The surface covered by the binder was made of a strand near the target's amino terminus and the helices beside it, a patch of aromatic and aliphatic side chains mixed with lysines, arginines and aspartates. The target was a bacterial addiction module toxin of the RelE/StbE family, and the binder was a 77-residue minibinder.

Target sequence: MNRDIVWTTQFKKDYKLALKRHLNIDLLDDIIRALSRGETLPEKNKDHALSGDWIGHRECHIQPDWLLVYRIEDDVLVLTLARTGTHSDLFGK

Starting binder sequence: SVESASNRSNIVLSSFHASANLDEMEETTSPGLKKRAAEEAAGYLAEIKKKIDQGYGTRFLIDEYNSLYREYKRLIQ

In silico complex, binder last:
Amino acid sequence: MNRDIVWTTQFKKDYKLALKRHLNIDLLDDIIRALSRGETLPEKNKDHALSGDWIGHRECHIQPDWLLVYRIEDDVLVLTLARTGTHSDLFGK
Amino acid sequence: SVESASNRSNIVLSSFHASANLDEMEETTSPGLKKRAAEEAAGYLAEIKKKIDQGYGTRFLIDEYNSLYREYKRLIQ
């Protein structure tokens, strides 16, 4: 099942910051491709639903301190890329 | 299909790379780095256009391409 990919303005900024930081962007790109194909992520990515202010979103770990926050709407087959970065980047801690 | 999903995701990722290179063109004071960034941006935009012409674009992706291309044209003047 293929999902159309869209992204937030903040995600585009986050992605470009990851490039400037020389993070291994292939790891993020691989996860995005898997999610767009409707695949379940491996256990190592610790994919889980968020709550509170982020209800309706999911989070996975690209690396231990590199996160992807995203939303899936399978009624319309859309994957929304919301944020990526460290815990500090995303949650101010 | 797997091929269609791969081509659409490649448009997404190439759009981010094109955008990053357009930023570098605008921000750098180095003529050599500016020339390299312009060449990289043009390459990513050409890849995106090819896939759109092959029918892999969505309205969202085509709108993003048009915005990136307009910005590219402005920066190379």

The binder laid its first helix across this surface, with its third helix alongside the strand. All structures and outcomes described here were computed predictions, untested by experiment. Each step made one edit to the best design so far, the incumbent, and was judged against it.

The first step, S9A, removed the hydroxyl from Ser9, a first-helix residue that only grazed the target's Ile5, Arg33 and Ser36. I'd call it a winner for predicted binding, and it became the incumbent. Ala9 touched those residues just as lightly, but the binder's Leu13 now packed against Arg33 and its His17 hydrogen-bonded to the target's Tyr15, while its Asp23 and Phe60 lost some packing. Alanine may have steadied the helix and spared a hydroxyl from partial burial.

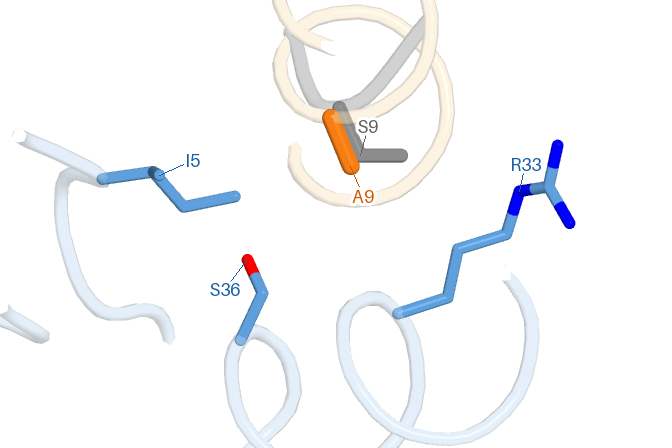
S9A beside the target's Ile5, Arg33 and Ser36, with the old side chain in gray, the new one in orange and target residues in blue. The close-ups each come from a single predicted structure, whose polar contacts are dashed; the description keeps to bonds found in a majority of the models.

S1D changed the binder's amino-terminal serine, which made a backbone hydrogen bond with the target's Asn2. The variant's modelled hold on the target was essentially unchanged, and the incumbent stayed. Asp1 merely brushed Asn2, and the binder's His17 lost its packing on the target's Leu19. A hydrogen bond at a flexible chain end was probably worth little.

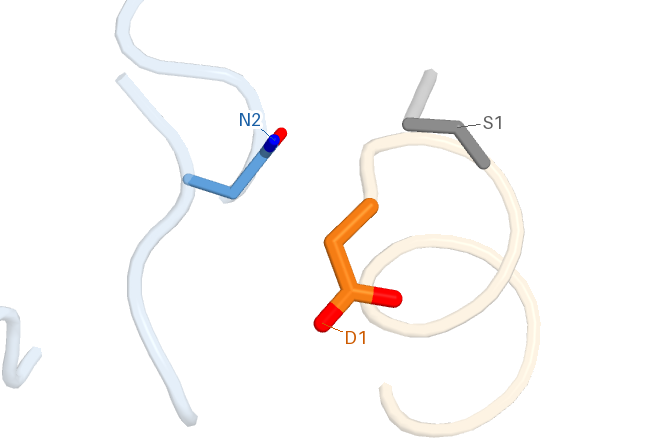
S1D beside the target's Asn2.

H17I put isoleucine in place of the first-helix histidine that bonded to the target's Tyr15 and rested against Leu19. Predicted affinity fell far below that of the incumbent. The variant could not be placed on the target with confidence, so its contacts were unknown. Isoleucine's branched shape and lack of a hydrogen-bonding group were both plausible causes.

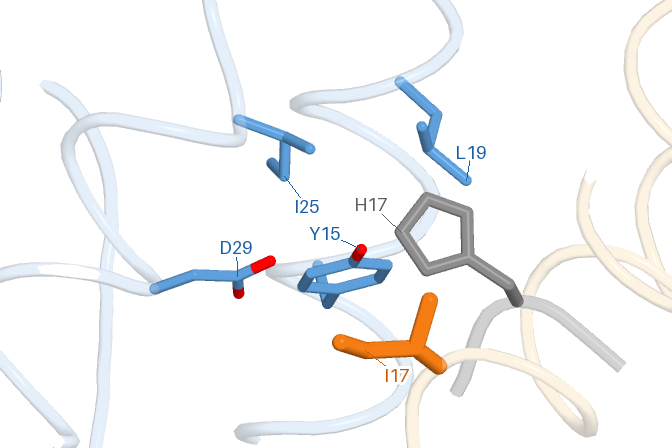
H17I among the target's Tyr15, Leu19, Ile25 and Asp29.

A5Q lengthened Ala5, which lay against the target's Asn2 near the start of the first helix. The edit was neutral for computed binding and was not kept. Gln5 packed against the target's Asn2, Ser36 and Arg37 and hydrogen-bonded to Ser36 and the backbone of Arg3, while the binder's Ser1 lost its bond. The new, exposed hydrogen bonds may have done little more than replace bonds to water.

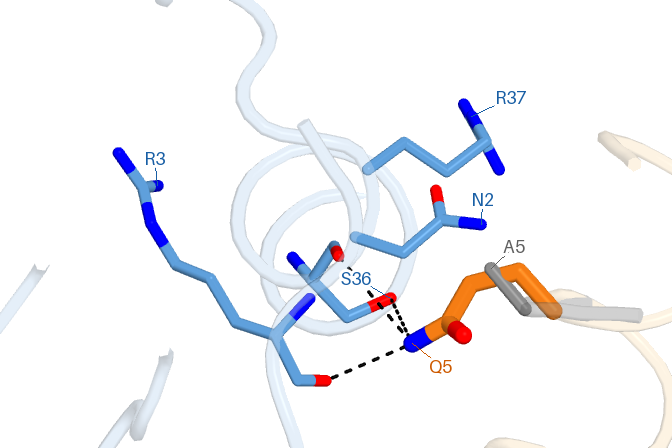
A5Q with the target's Asn2, Arg3, Ser36 and Arg37.

In the third helix, E64F replaced a glutamate that leaned on the target's Trp7 and formed a salt bridge with Lys12. In this variant the predicted hold was much weaker. Phe64 still met Trp7 but could not pair with the lysine, which suggested that the charge mattered more than added hydrophobic surface.

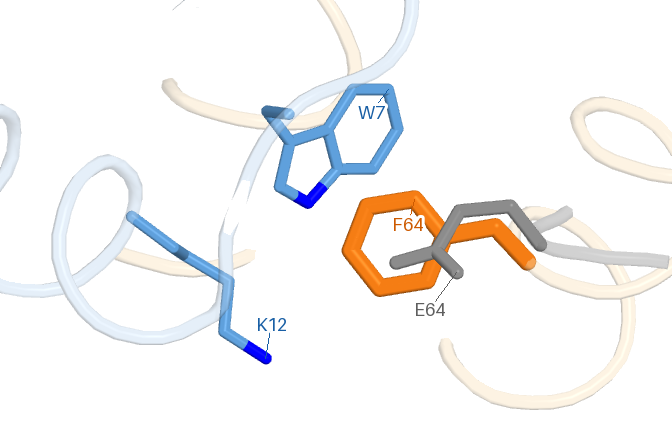
E64F beside the target's Trp7 and Lys12.

F16Q exchanged a ring for an amide midway along the first helix, where Phe16 nestled among the target's Trp7, Phe11, Lys12 and Tyr15. Computed affinity stood far below the incumbent's. No reliable bound arrangement emerged, probably because a flexible, polar side chain could not fill this largely aromatic hollow as the ring had.

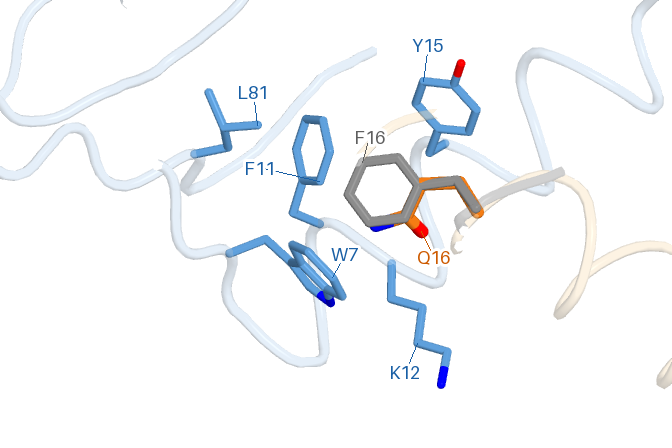
F16Q among the target's Trp7, Phe11, Lys12, Tyr15 and Leu81.

N10T altered Asn10, a first-helix hydrogen-bond partner of the target's Arg33. I'd call it neutral for predicted binding, and the incumbent stood. Thr10 kept the bond, which likely explained the tie. Contacts gained by the binder's Ser6 and Ala9 with Arg33, and by its Phe60 with the target's Val6, brought no evident benefit.

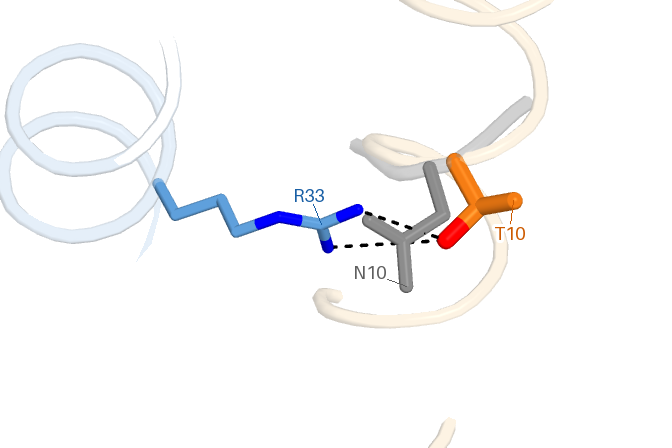
N10T beside the target's Arg33.

D23P placed proline in the first helix, where Asp23 formed a salt bridge with the target's Lys16. The binder's modelled grip was far weaker, and its position on the target became uncertain. Proline both removed the charge and lacked the backbone amide hydrogen that a helix uses, and this step could not separate the two effects.

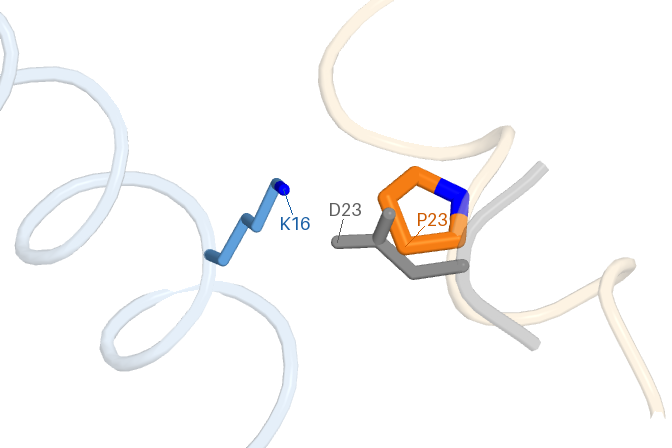
D23P beside the target's Lys16.

L13V shortened the first-helix leucine that lay across the target's Asp29, Ile32 and Arg33. Expected affinity stood about level with that of the incumbent, which was retained. Val13 reached only Asp29, but the binder's Ala5, Ala9 and Phe60 gained packing on the target's Arg37, Arg33 and Val6, respectively, perhaps making up the loss.

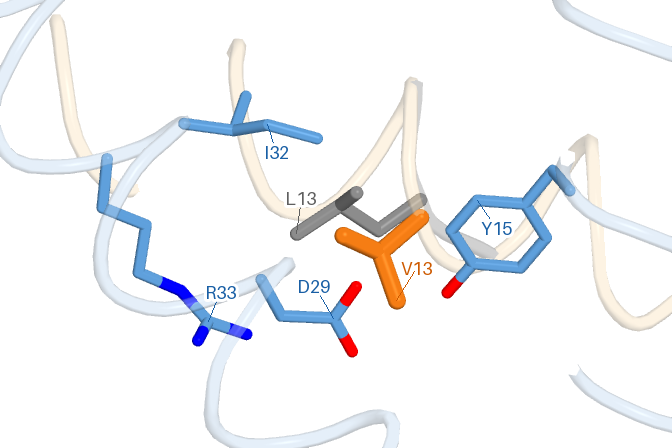
L13V with the target's Tyr15, Asp29, Ile32 and Arg33.

F60N replaced a third-helix phenylalanine that rested on the target's Trp7. The edit was neutral for modelled binding and was set aside. Asn60 scarcely reached Trp7, so this pairing of rings apparently contributed little on balance.

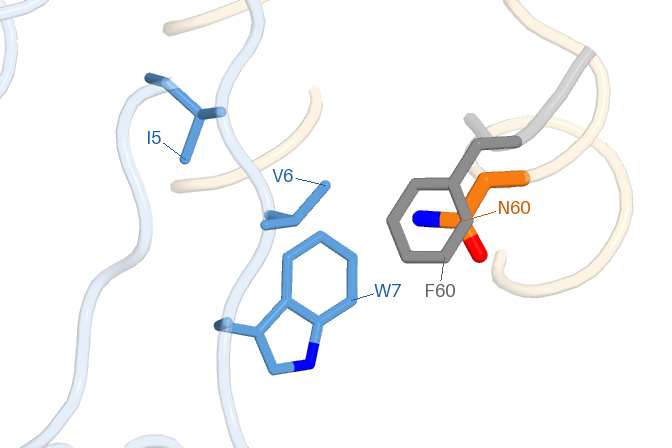
F60N beside the target's Ile5, Val6 and Trp7.

F60L replaced the same ring, still lying against Trp7, with leucine. The predicted hold was stronger, and this variant became the incumbent. Leu60 only skimmed the target's Ile5, Val6 and Trp7, while the binder's Asp23 regained its packing against the target's Lys16. These contacts did not readily explain the gain, though leucine's preference for helices may have helped.

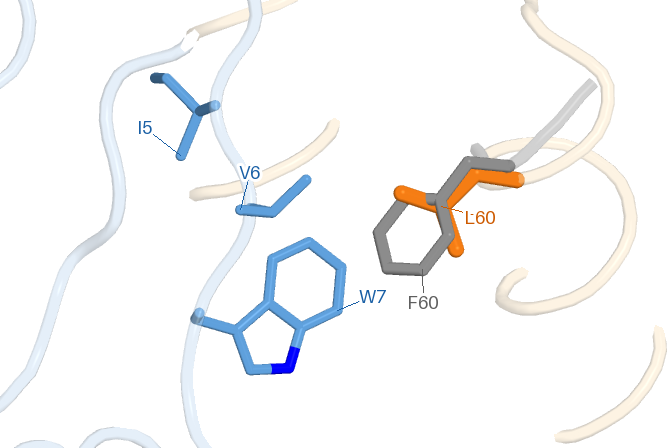
F60L beside the target's Ile5, Val6 and Trp7.

N10D introduced a negative charge where the binder's Asn10 hydrogen-bonded to the target's Arg33. Computed affinity remained level with the incumbent's, and asparagine stayed. Asp10 formed a salt bridge with Arg33, while the binder's Leu13 lost its packing on the target's Ile32. With asparagine, threonine and aspartate faring alike, a small polar partner seemed sufficient here, charged or not.

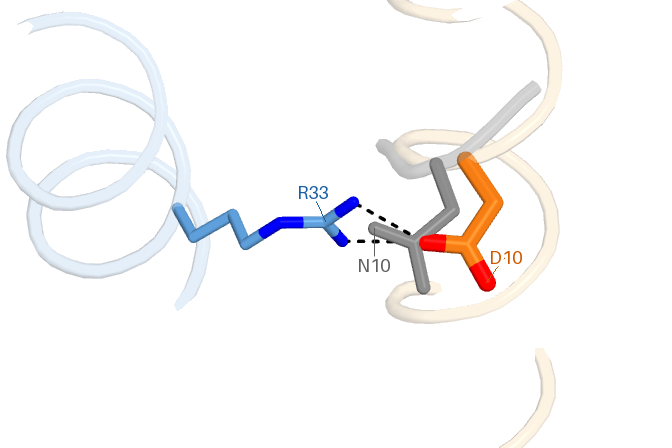
N10D beside the target's Arg33.

V12S substituted serine for the first-helix valine that sat against the target's Ile5 and Trp7. I'd call it a loser for predicted binding, by a wide margin. There was no trustworthy bound structure to inspect, but serine presumably left these nonpolar strand residues poorly covered.

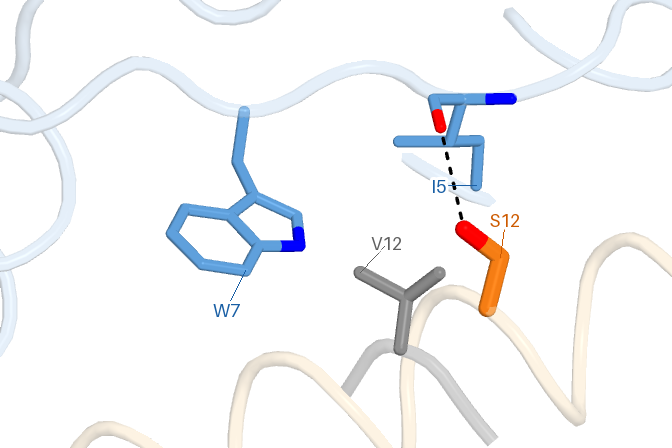
V12S beside the target's Ile5 and Trp7.

S6D added a carboxylate early in the first helix, where Ser6 made only glancing contact with the target's Arg37. The variant's computed hold was stronger, and it took over as the incumbent. Asp6 formed a salt bridge with Arg37 and packed against Arg33. The binder's Leu13 traded Arg33 for the target's Tyr15, and its Asp23 lost packing on Lys16 while keeping that salt bridge. An acid placed beside the target's arginines was the likely source of the gain.

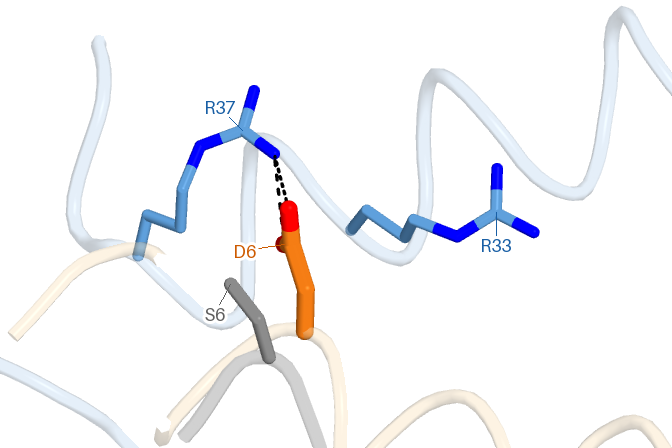
S6D with the target's Arg33 and Arg37.

H17R put arginine where the binder's His17 bonded to the target's Tyr15 and touched Leu19. Predicted affinity stood level with that of the incumbent, so histidine remained. Arg17 instead made salt bridges with the target's Asp26 and Asp29. Taken with H17I, this suggested that the position needed a polar interaction but allowed a choice of partners.

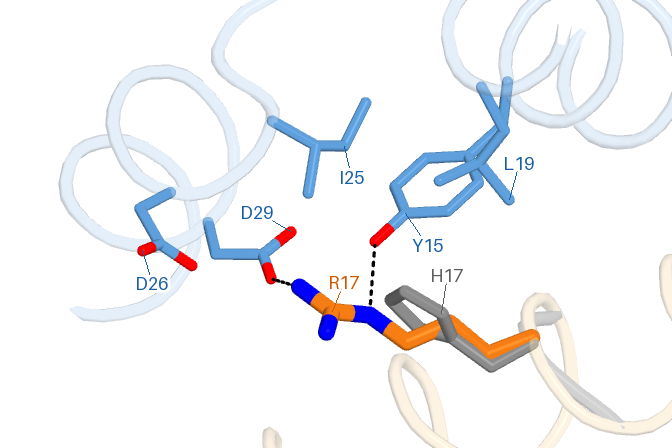
H17R among the target's Tyr15, Leu19, Ile25, Asp26 and Asp29.

S19R enlarged the first-helix serine that hydrogen-bonded to the target's Lys16. The edit was a heavy loser for modelled binding. Arg19 lost that bond and only brushed the target's Lys12. The binder's Leu13 shifted from Tyr15 back to Arg33, and its Phe16 reached the target's Leu81. A bulky cation was probably repelled by the nearby lysines.

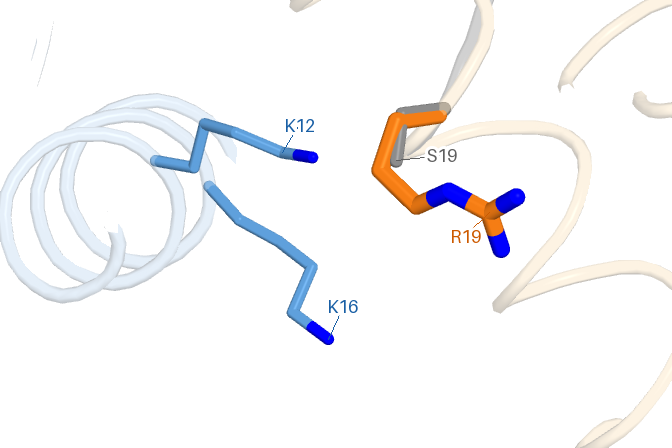
S19R beside the target's Lys12 and Lys16.

N66E changed a third-helix asparagine that had no lasting contact with the target. The expected hold was about the same, and the edit was dropped. Glu66 found no steady partner either, so its charge was presumably too remote to matter.

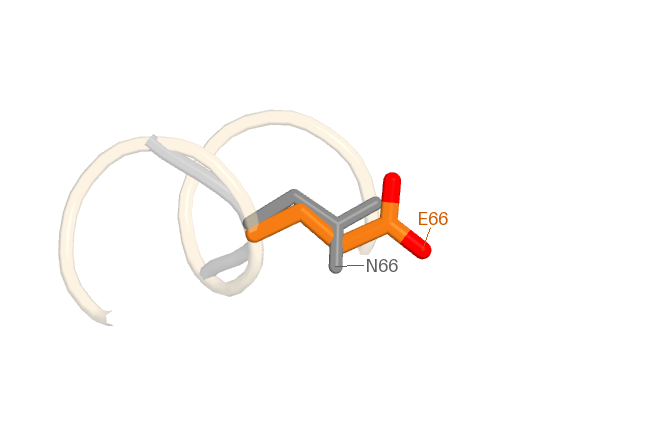
N66E, with no target residue near enough to be drawn.

A20E replaced the small first-helix alanine tucked against the target's Lys16. Predicted affinity stood below that of the incumbent. Glu20 packed against the target's Lys16, Leu19 and Lys20 but formed no salt bridge with either lysine. Crowding, or the cost of partly burying an unpaired charge, may have outweighed the wider contact.

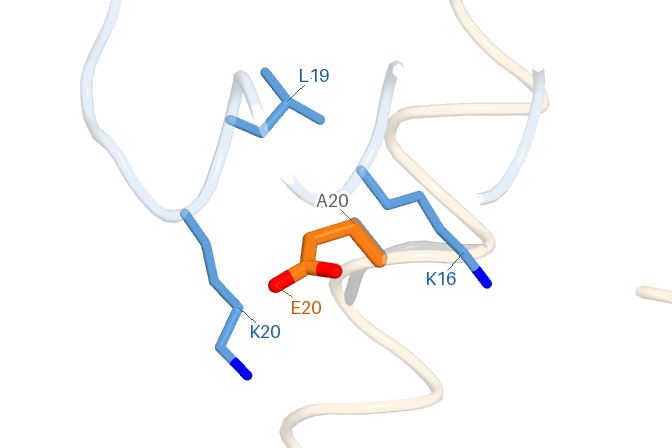
A20E with the target's Lys16, Leu19 and Lys20.

L60N put asparagine in place of the binder's Leu60, which by then rested on the target's Val6. I'd call it neutral for computed binding, and leucine stayed. Asn60 lay loosely by the target's Ile5, Val6 and Trp7. Asparagine had thus tied with both phenylalanine and leucine, in different backgrounds, a reason for caution about how general leucine's advantage was.

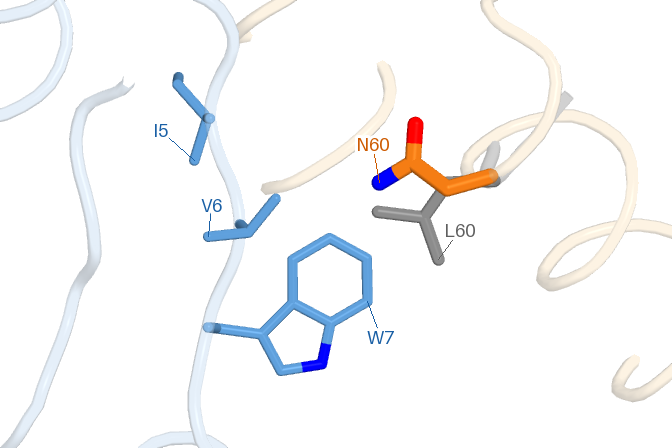
L60N beside the target's Ile5, Val6 and Trp7.

The best design overall was S6D/S9A/F60L, which was predicted to bind far better than the start and had a confidently modelled interface.

Its sequence was: SVESADNRANIVLSSFHASANLDEMEETTSPGLKKRAAEEAAGYLAEIKKKIDQGYGTRLLIDEYNSLYREYKRLIQ

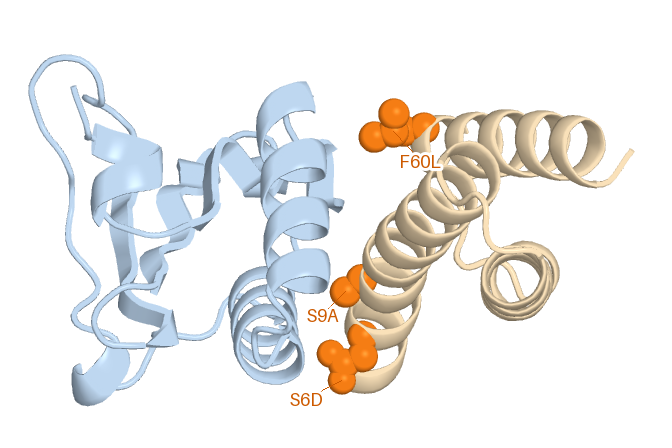
The whole S6D/S9A/F60L complex, with the target in pale blue, the binder in pale orange and the edited side chains as orange spheres.

Against this target, the predictions favored a helix with a hydrophobic center: binder Val12 on the target's Ile5 and Trp7, and binder Phe16 among its Trp7, Phe11 and Tyr15. Beside these, binder position 17 did best with histidine or arginine, each able to reach a polar partner. Around that center they favored acids placed to pair with the target's basic residues, notably binder Asp6 with Arg37, Glu64 with Lys12 and, less certainly, Asp23 with Lys16. Small side chains suited binder positions 9, 19 and 20, as alanine, a hydrogen-bonding serine and alanine. Leucine was preferred to phenylalanine at position 60, while positions 1, 5, 10, 13 and 66 tolerated the alternatives tried.

The predictions disfavored polar replacements at binder positions 12 and 16, hydrophobic ones at 17 and 64, proline within the contacting helix, and a positive charge facing the target's lysines. Even an acid was disfavored at position 20, where it added bulk without forming a salt bridge.